Engineer: The target is a STAS/SEC14 domain-containing protein from Flavobacteriaceae, possibly just one domain of it. Its site combines a helical face with neighbouring loops.

Target sequence: MSFTSKTIDLGFIVMELTEHCVTATVKEGVLIELEHIAALHEVFAEYYSERSFGYIDNRINQYAINLNPELYNTRYAKMVGIAIVCYTYNCIKNANFEKTFYNWPFGVFKDLDEAKSWIEKLIAEEK

Starting minibinder, 67 residues: DEELMRVLNLMLQYVYRFKSLSEEEKEEAREVLRELKEEFEEYVARHISPYNPGIQEYIDFLEEVLS

This is the structural model for those sequences.
């Protein structure tokens, strides 16, 4: 069963959907709220309800997340891991700090291709 | 923990946006970050561990930002 890649722009974020990866770029200056996360989950439910995937946060732009404990405790079931791709020193430091509090697969990378490869490994390691 | 999450979210927000701020905004951000760092250090001492290398590395990084 083939999966044709698709690009979705929700205004605050642009997502490229492939067979096993959602590569997302949040737009400059956005503050992510719970309503934005809910919109992402609707996309996941539409395209990945029966298919495992990894989420790649391609941090090209500077943005902020206003998350609460509920979001850290709630994961989309088909999401096998989250990869952060960083292009600045501050991003790497923040992402590695975030990683220390995560109980799920969480990777920090400087290269989009490395992040995609890591996701593919997680998918392959599923039963 | 709600208290920890509030402090973490604010610290991360200021660090993410720091480079894009004007010099006046950076100075205000440093004052806020200084207060948040102190709250975080107090929380760590009470609830997590007096010594955690991963957390200490981020605290050291915040010192760099504040300098």
């Amino acid at each position: 069963m083939s999966f044709t890649s698709k690009t979705i722009d929700l205004g605050f974020i642009v997502m490229e959907l492939t067979e096993h990866c959602v590569t997302a770029t949040v737009k400059e200056g956005v503050l992510i709220e719970l309503e934005h996360i809910a919109a992402l989950h609707e996309v996941f439910a539409e395209y990945y309800s029966e298919r495992s995937f990894g989420y790649i946060d391609n941090r090209i732009n500077q943005y902020a997340i206003n998350l609460n404990p509920e979001l850290y405790n709630t994961r989309y079931a088909k999401m096998v891991g989250i990869a952060i791709v960083c292009y600045t020193y501050n991003c790497i430091k923040n992402a590695n700090f975030e990683k220390t509090f995560y109980n799920w697969p969480f990777g920090v990378f400087k290269d989009l291709d490395e992040a995609k490869s890591w996701i593919e490994k997680l998918i392959a390691e599923e039963k | 923990d709600e208290e920890l999450m509030r402090v973490l979210n604010l610290m991360l927000q200021y660090v993410y946006r720091f480079k894009s701020l004007s010099e006046e905004e950076k100075e205000e951000a440093r004052e806020v970050l200084r207060e948040l760092k102190e709250e975080f250090e107090e929380y760590v001492a009470r609830h997590i561990s007096p010594y955690n290398p991963g957390i200490q590395e981020y605290i050291d990084f915040l010192e760099e930002v504040l300098s």

Analyst: Every structure and outcome here is computed, from an assessment of predicted interfaces, and none is measured.

Engineer: Binder Y16, in helix 1, hydrogen-bonds to target R59 and E98 and lies against R59, C91 and N94. How does Y16D affect affinity?

Analyst: Predicted affinity falls sharply, and the variant has no reliable placement on the target. A charged side chain may be poorly tolerated here.

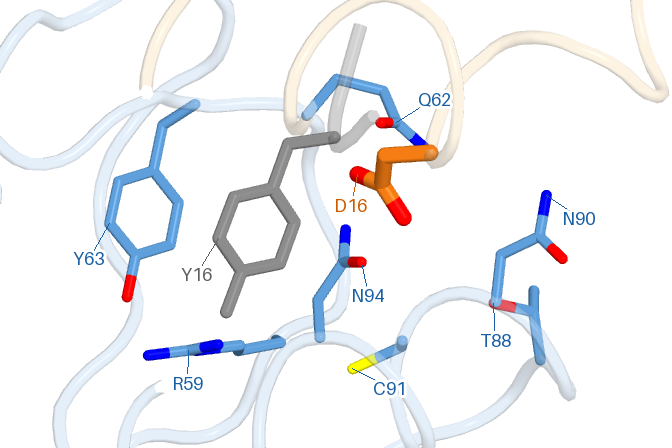
Y16D near target R59, C91 and N94, with the old side chain gray, the new one orange and target residues blue. Each close-up shows one of several predicted models, with close polar atoms joined by dashes; the description keeps to bonds found in a majority of the models.

Engineer: Binder V15, next door, rests against target N90 and N94. Would V15S make binding stronger?

Analyst: No, it is predicted to weaken instead. The bound arrangement is uncertain, but serine probably offers too little nonpolar surface to replace valine.

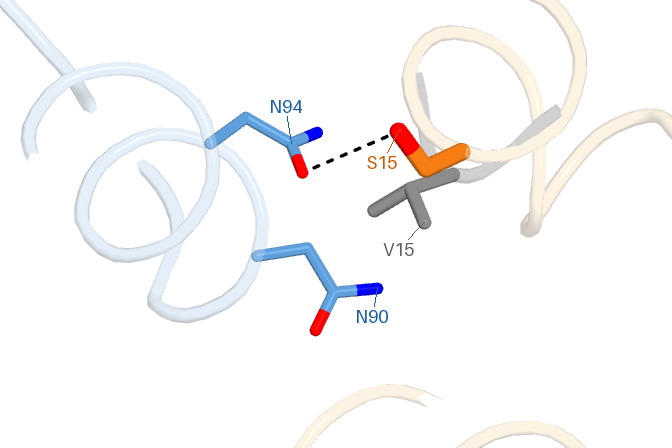
V15S beside target N90 and N94.

Engineer: Binder M5, early in helix 1, touches target P69. What is your best estimate for M5L?

Analyst: It preserves binding, by this estimate. Leucine also reaches P69, so either hydrophobic side chain seems adequate, although binder Y16 shifts toward target N61, Q62 and Y63. The starting design remains the current lead.

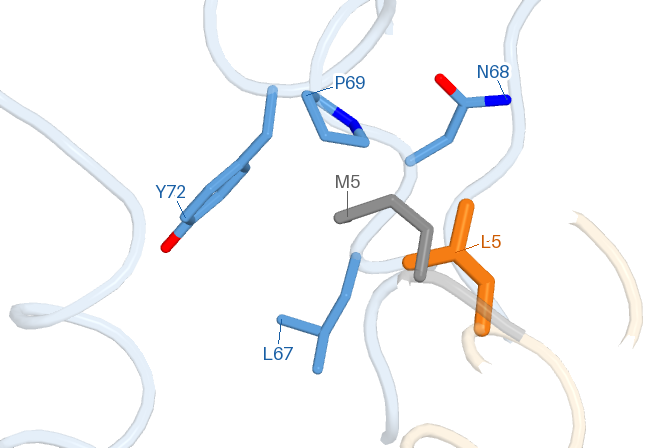
M5L with target L67, P69 and Y72.

Engineer: Binder L12, midway along helix 1, contacts target N94 and F97, and its backbone hydrogen-bonds to N94. Should L12H enhance or reduce affinity?

Analyst: It is expected to reduce it greatly. No dependable complex emerges, and histidine's polar ring plausibly fits badly where leucine meets F97.

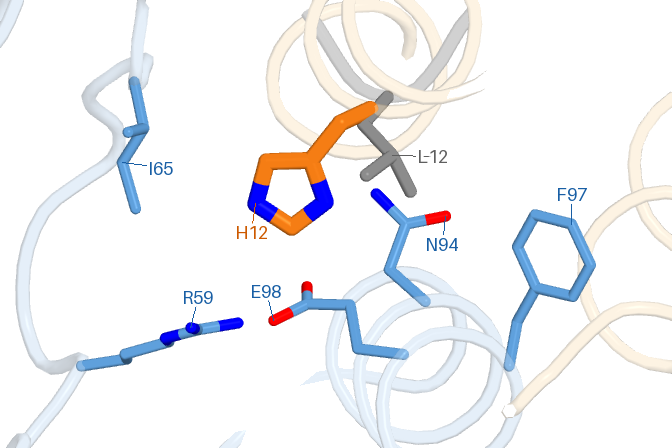
L12H overlaid on the earlier design's pose, with target N94, F97 and E98.

Engineer: I'm thinking about F61T in helix 3, where the binder's ring lies across target Y89, N90 and K93. Worth it?

Analyst: Probably not; binding is predicted to fall steeply, with the binder's position unresolved. Threonine is presumably too small to span that stretch of target helix.

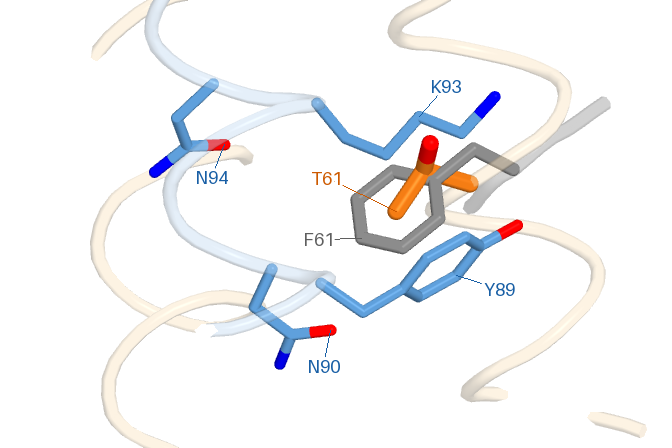
F61T overlaid on the earlier design's pose, with target Y89, N90 and K93.

Engineer: Binder E64, a turn further on, touches target Y89 and hydrogen-bonds to it. Evaluate E64Q.

Analyst: Computed affinity decreases greatly, and no trustworthy pose results. The charged carboxylate may accept tyrosine's hydrogen bond better than an amide does, though that contact hardly explains so large a loss.

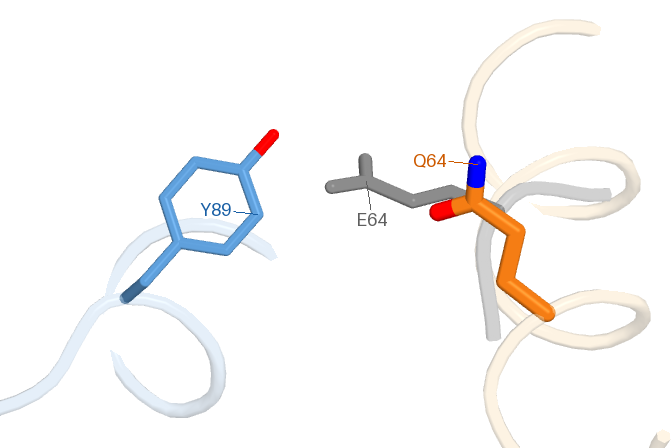
E64Q beside target Y89.

Engineer: Binder V65, near the end of helix 3, has no consistent contact with the target. Would binding get stronger with V65L?

Analyst: Yes, it is predicted to, and this variant becomes the current lead. Leucine only grazes target N90, which explains little. It might help the binder's own helices pack together.

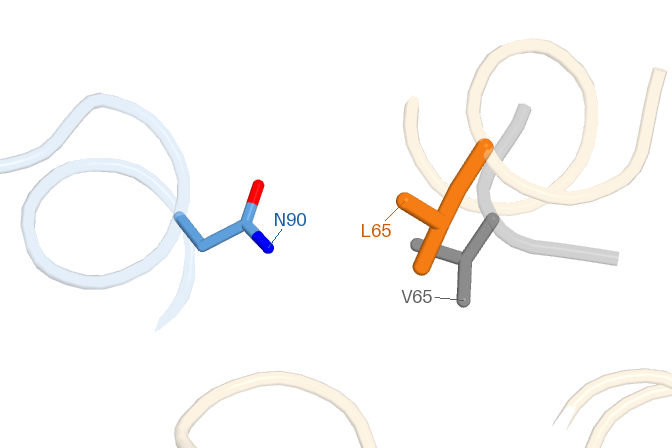
V65L near target N90.

Engineer: With V65L in place, take binder F40, which meets target F97 from helix 2. Does F40L strengthen, weaken or preserve binding?

Analyst: It weakens it, by this estimate. Leucine scarcely reaches F97, suggesting that the larger ring is needed to bridge the gap. Binder Y51 gains contact with target T100, but binder M5 loses target L67 and P69, and binder N9 loses its hydrogen bond to target N66.

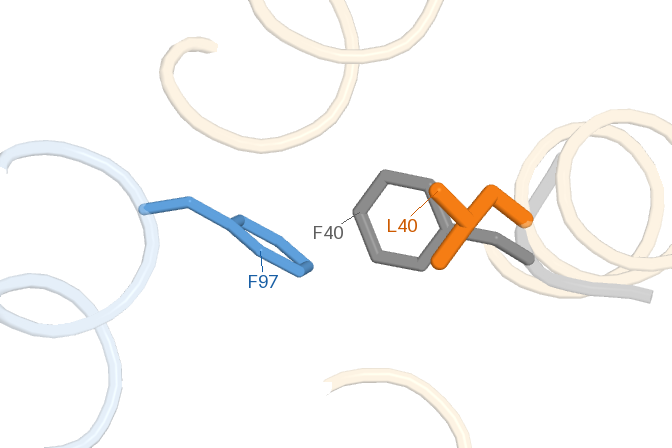
F40L beside target F97, with the old binder overlaid on the new pose.

Engineer: Binder N9, in helix 1, lies against target N66 and L67, hydrogen-bonding to N66 and the L67 backbone. Is N9F expected to enhance or reduce affinity?

Analyst: Neither is expected, so the current lead stands. Phenylalanine spreads over target L31, A64, I65 and N66, and that broader packing may offset the lost hydrogen bonds.

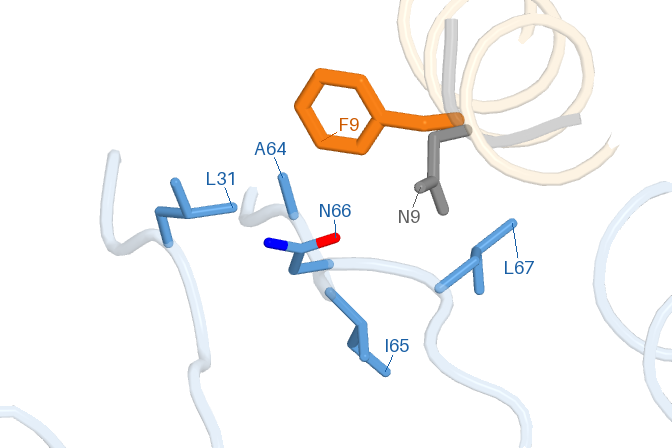
N9F among target L31, A64, I65, N66 and L67.

Engineer: In the current lead, binder Y16 rests only against target C91. Is Y16K worth making?

Analyst: Probably not; a large drop in binding is predicted, without a credible bound arrangement. Aspartate also fares badly, so partly burying a charge of either sign may be the problem.

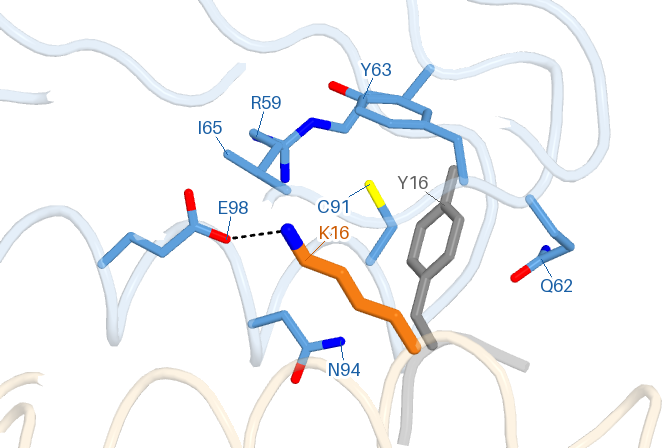
Y16K with target R59, C91, N94 and E98.

Engineer: For that same tyrosine against target C91, what does Y16A do to affinity?

Analyst: Modelled affinity increases, and Y16A joins V65L in the current lead. Alanine just brushes target Q62, Y63 and N94, while binder L12 gains contact with target E98. A small, uncharged residue may let helix 1 settle more snugly.

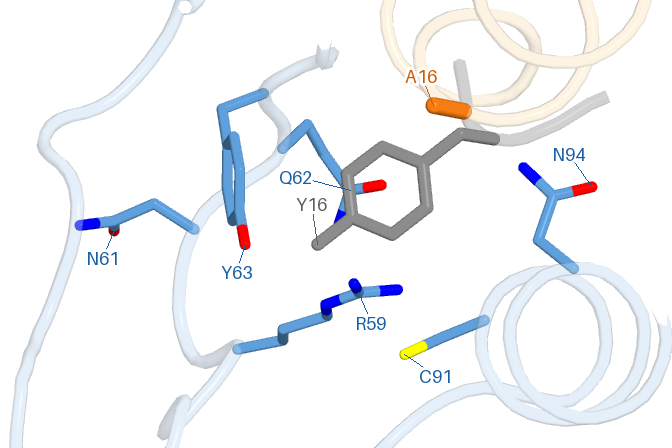
Y16A with target Q62, Y63, C91 and N94.

Engineer: Binder R17, also in helix 1, hydrogen-bonds to the backbone of target G29. If the binder carried R17V, would it bind more strongly?

Analyst: No, predicted binding stays about the same, and arginine is retained. Valine gives up that bond and only skims target Q62, so the bond appears dispensable.

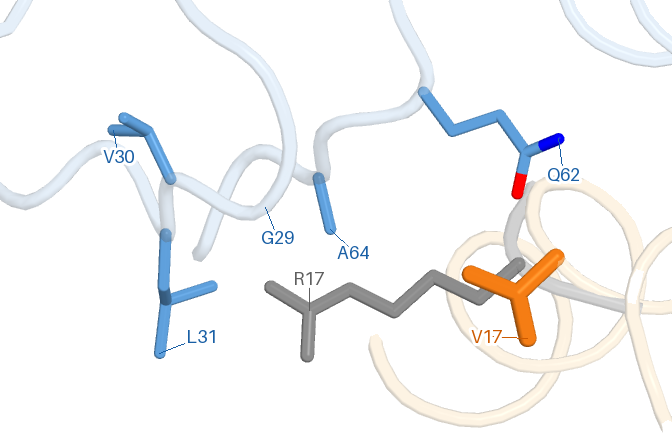
R17V near target G29 and Q62.

Engineer: Binder N9 still has its packing and hydrogen bonds with target N66 and L67. What is your estimate for N9L?

Analyst: Binding weakens, by this estimate. Leucine keeps only the packing against N66. Elsewhere, binder M11 loses target F97, and binder E57 loses its salt bridge to target K93. Unlike phenylalanine, leucine seems to cover too little of the loop to repay the missing hydrogen bonds.

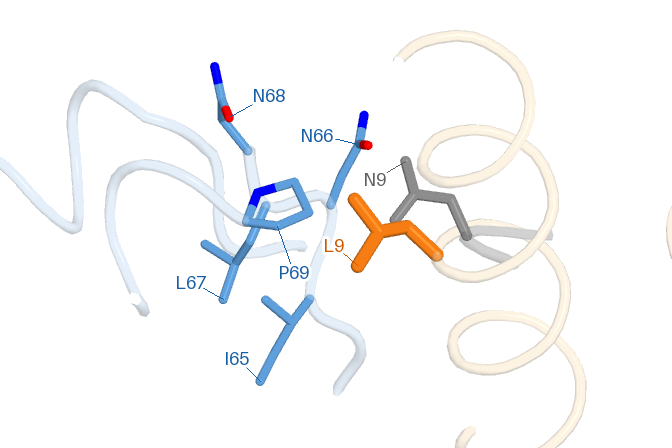
N9L beside target N66 and L67.

Engineer: Binder F61 still spans target Y89, N90 and K93. Should F61V raise or lower affinity?

Analyst: It is expected to lower it severely, leaving the docking uncertain. Nonpolar valine shares threonine's fate, which suggests that the ring's size and shape matter. Both replacements are also beta-branched, a shape that helices tend to disfavor.

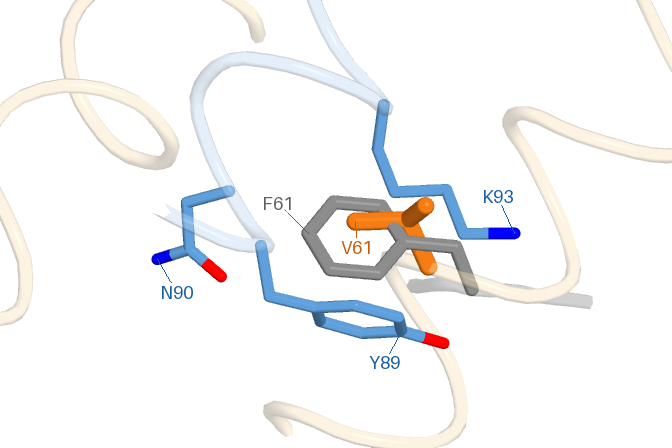
F61V overlaid on the earlier design's pose, with target Y89, N90 and K93.

Engineer: I'm considering L8I in helix 1, where the binder's leucine sits against target F97 and F101. Worth it?

Analyst: Probably, yes. A large gain in binding is predicted, so the current lead takes on L8I. Isoleucine touches the same two rings, while hydrogen bonds appear from binder Q13 to target N66 and from binder S20 to target Q62. Binder M5 loses target P69. The different branching may reseat the helix along the loop.

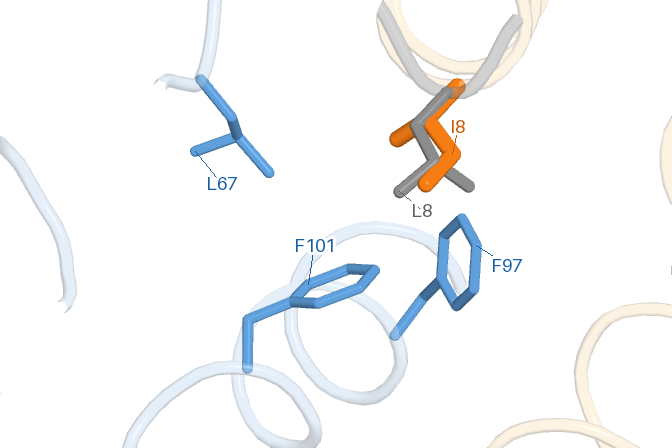
L8I with target L67, F97 and F101.

Engineer: Binder L12 now contacts target L67, N94, F97 and E98, and keeps its backbone hydrogen bond to N94. Evaluate L12S.

Analyst: Predicted affinity drops steeply. Serine retains only the backbone bond. Binder Q13 also loses its bond to target N66, although binder M5 regains target P69. Together with L12H, this substitution points to a need for nonpolar bulk here.

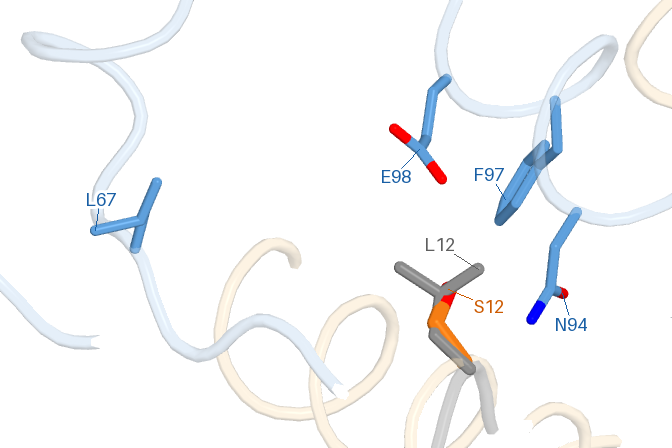
L12S among target L67, N94, F97 and E98.

Engineer: Which variant ranks highest overall?

Analyst: The one combining L8I, Y16A and V65L. Its interface is confidently modelled, and it is predicted to bind far better than the start.

Its sequence: DEELMRVINLMLQYVARFKSLSEEEKEEAREVLRELKEEFEEYVARHISPYNPGIQEYIDFLEELLS

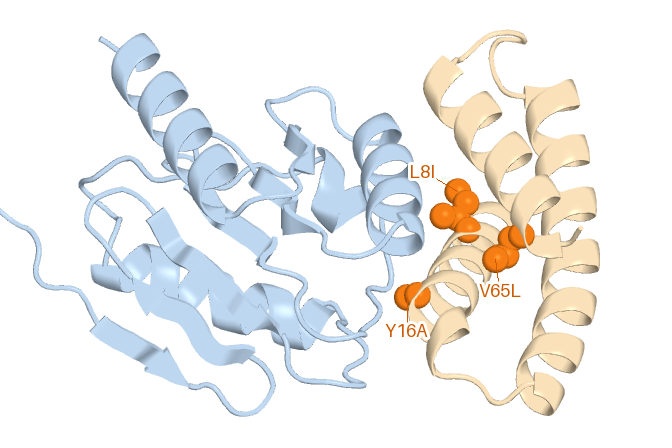
The whole final complex, with the target pale blue, the binder pale orange and the side chains that differ from the start as orange spheres.

Engineer: What does this target want from a binder?

Analyst: The predictions favor a hydrophobic core around target F97, with isoleucine at binder position 8, leucine at 12 and phenylalanine at 40. Along target Y89 to N94, they favor valine at binder position 15, a broad ring at 61 and glutamate at 64, with leucine over valine at 65. Binder Y58 and E57 also engage this helix, though no substitution tests them.

Toward the target's loops, they favor a small, uncharged residue at binder position 16, and either asparagine's hydrogen bonds or phenylalanine's wide packing at 9. Binder positions 5 and 17 each tolerate the one alternative tried. The predictions argue against charge at 16, polar residues at 12 or 15, smaller side chains at 40 or 61, leucine at 9 and a neutral amide at 64.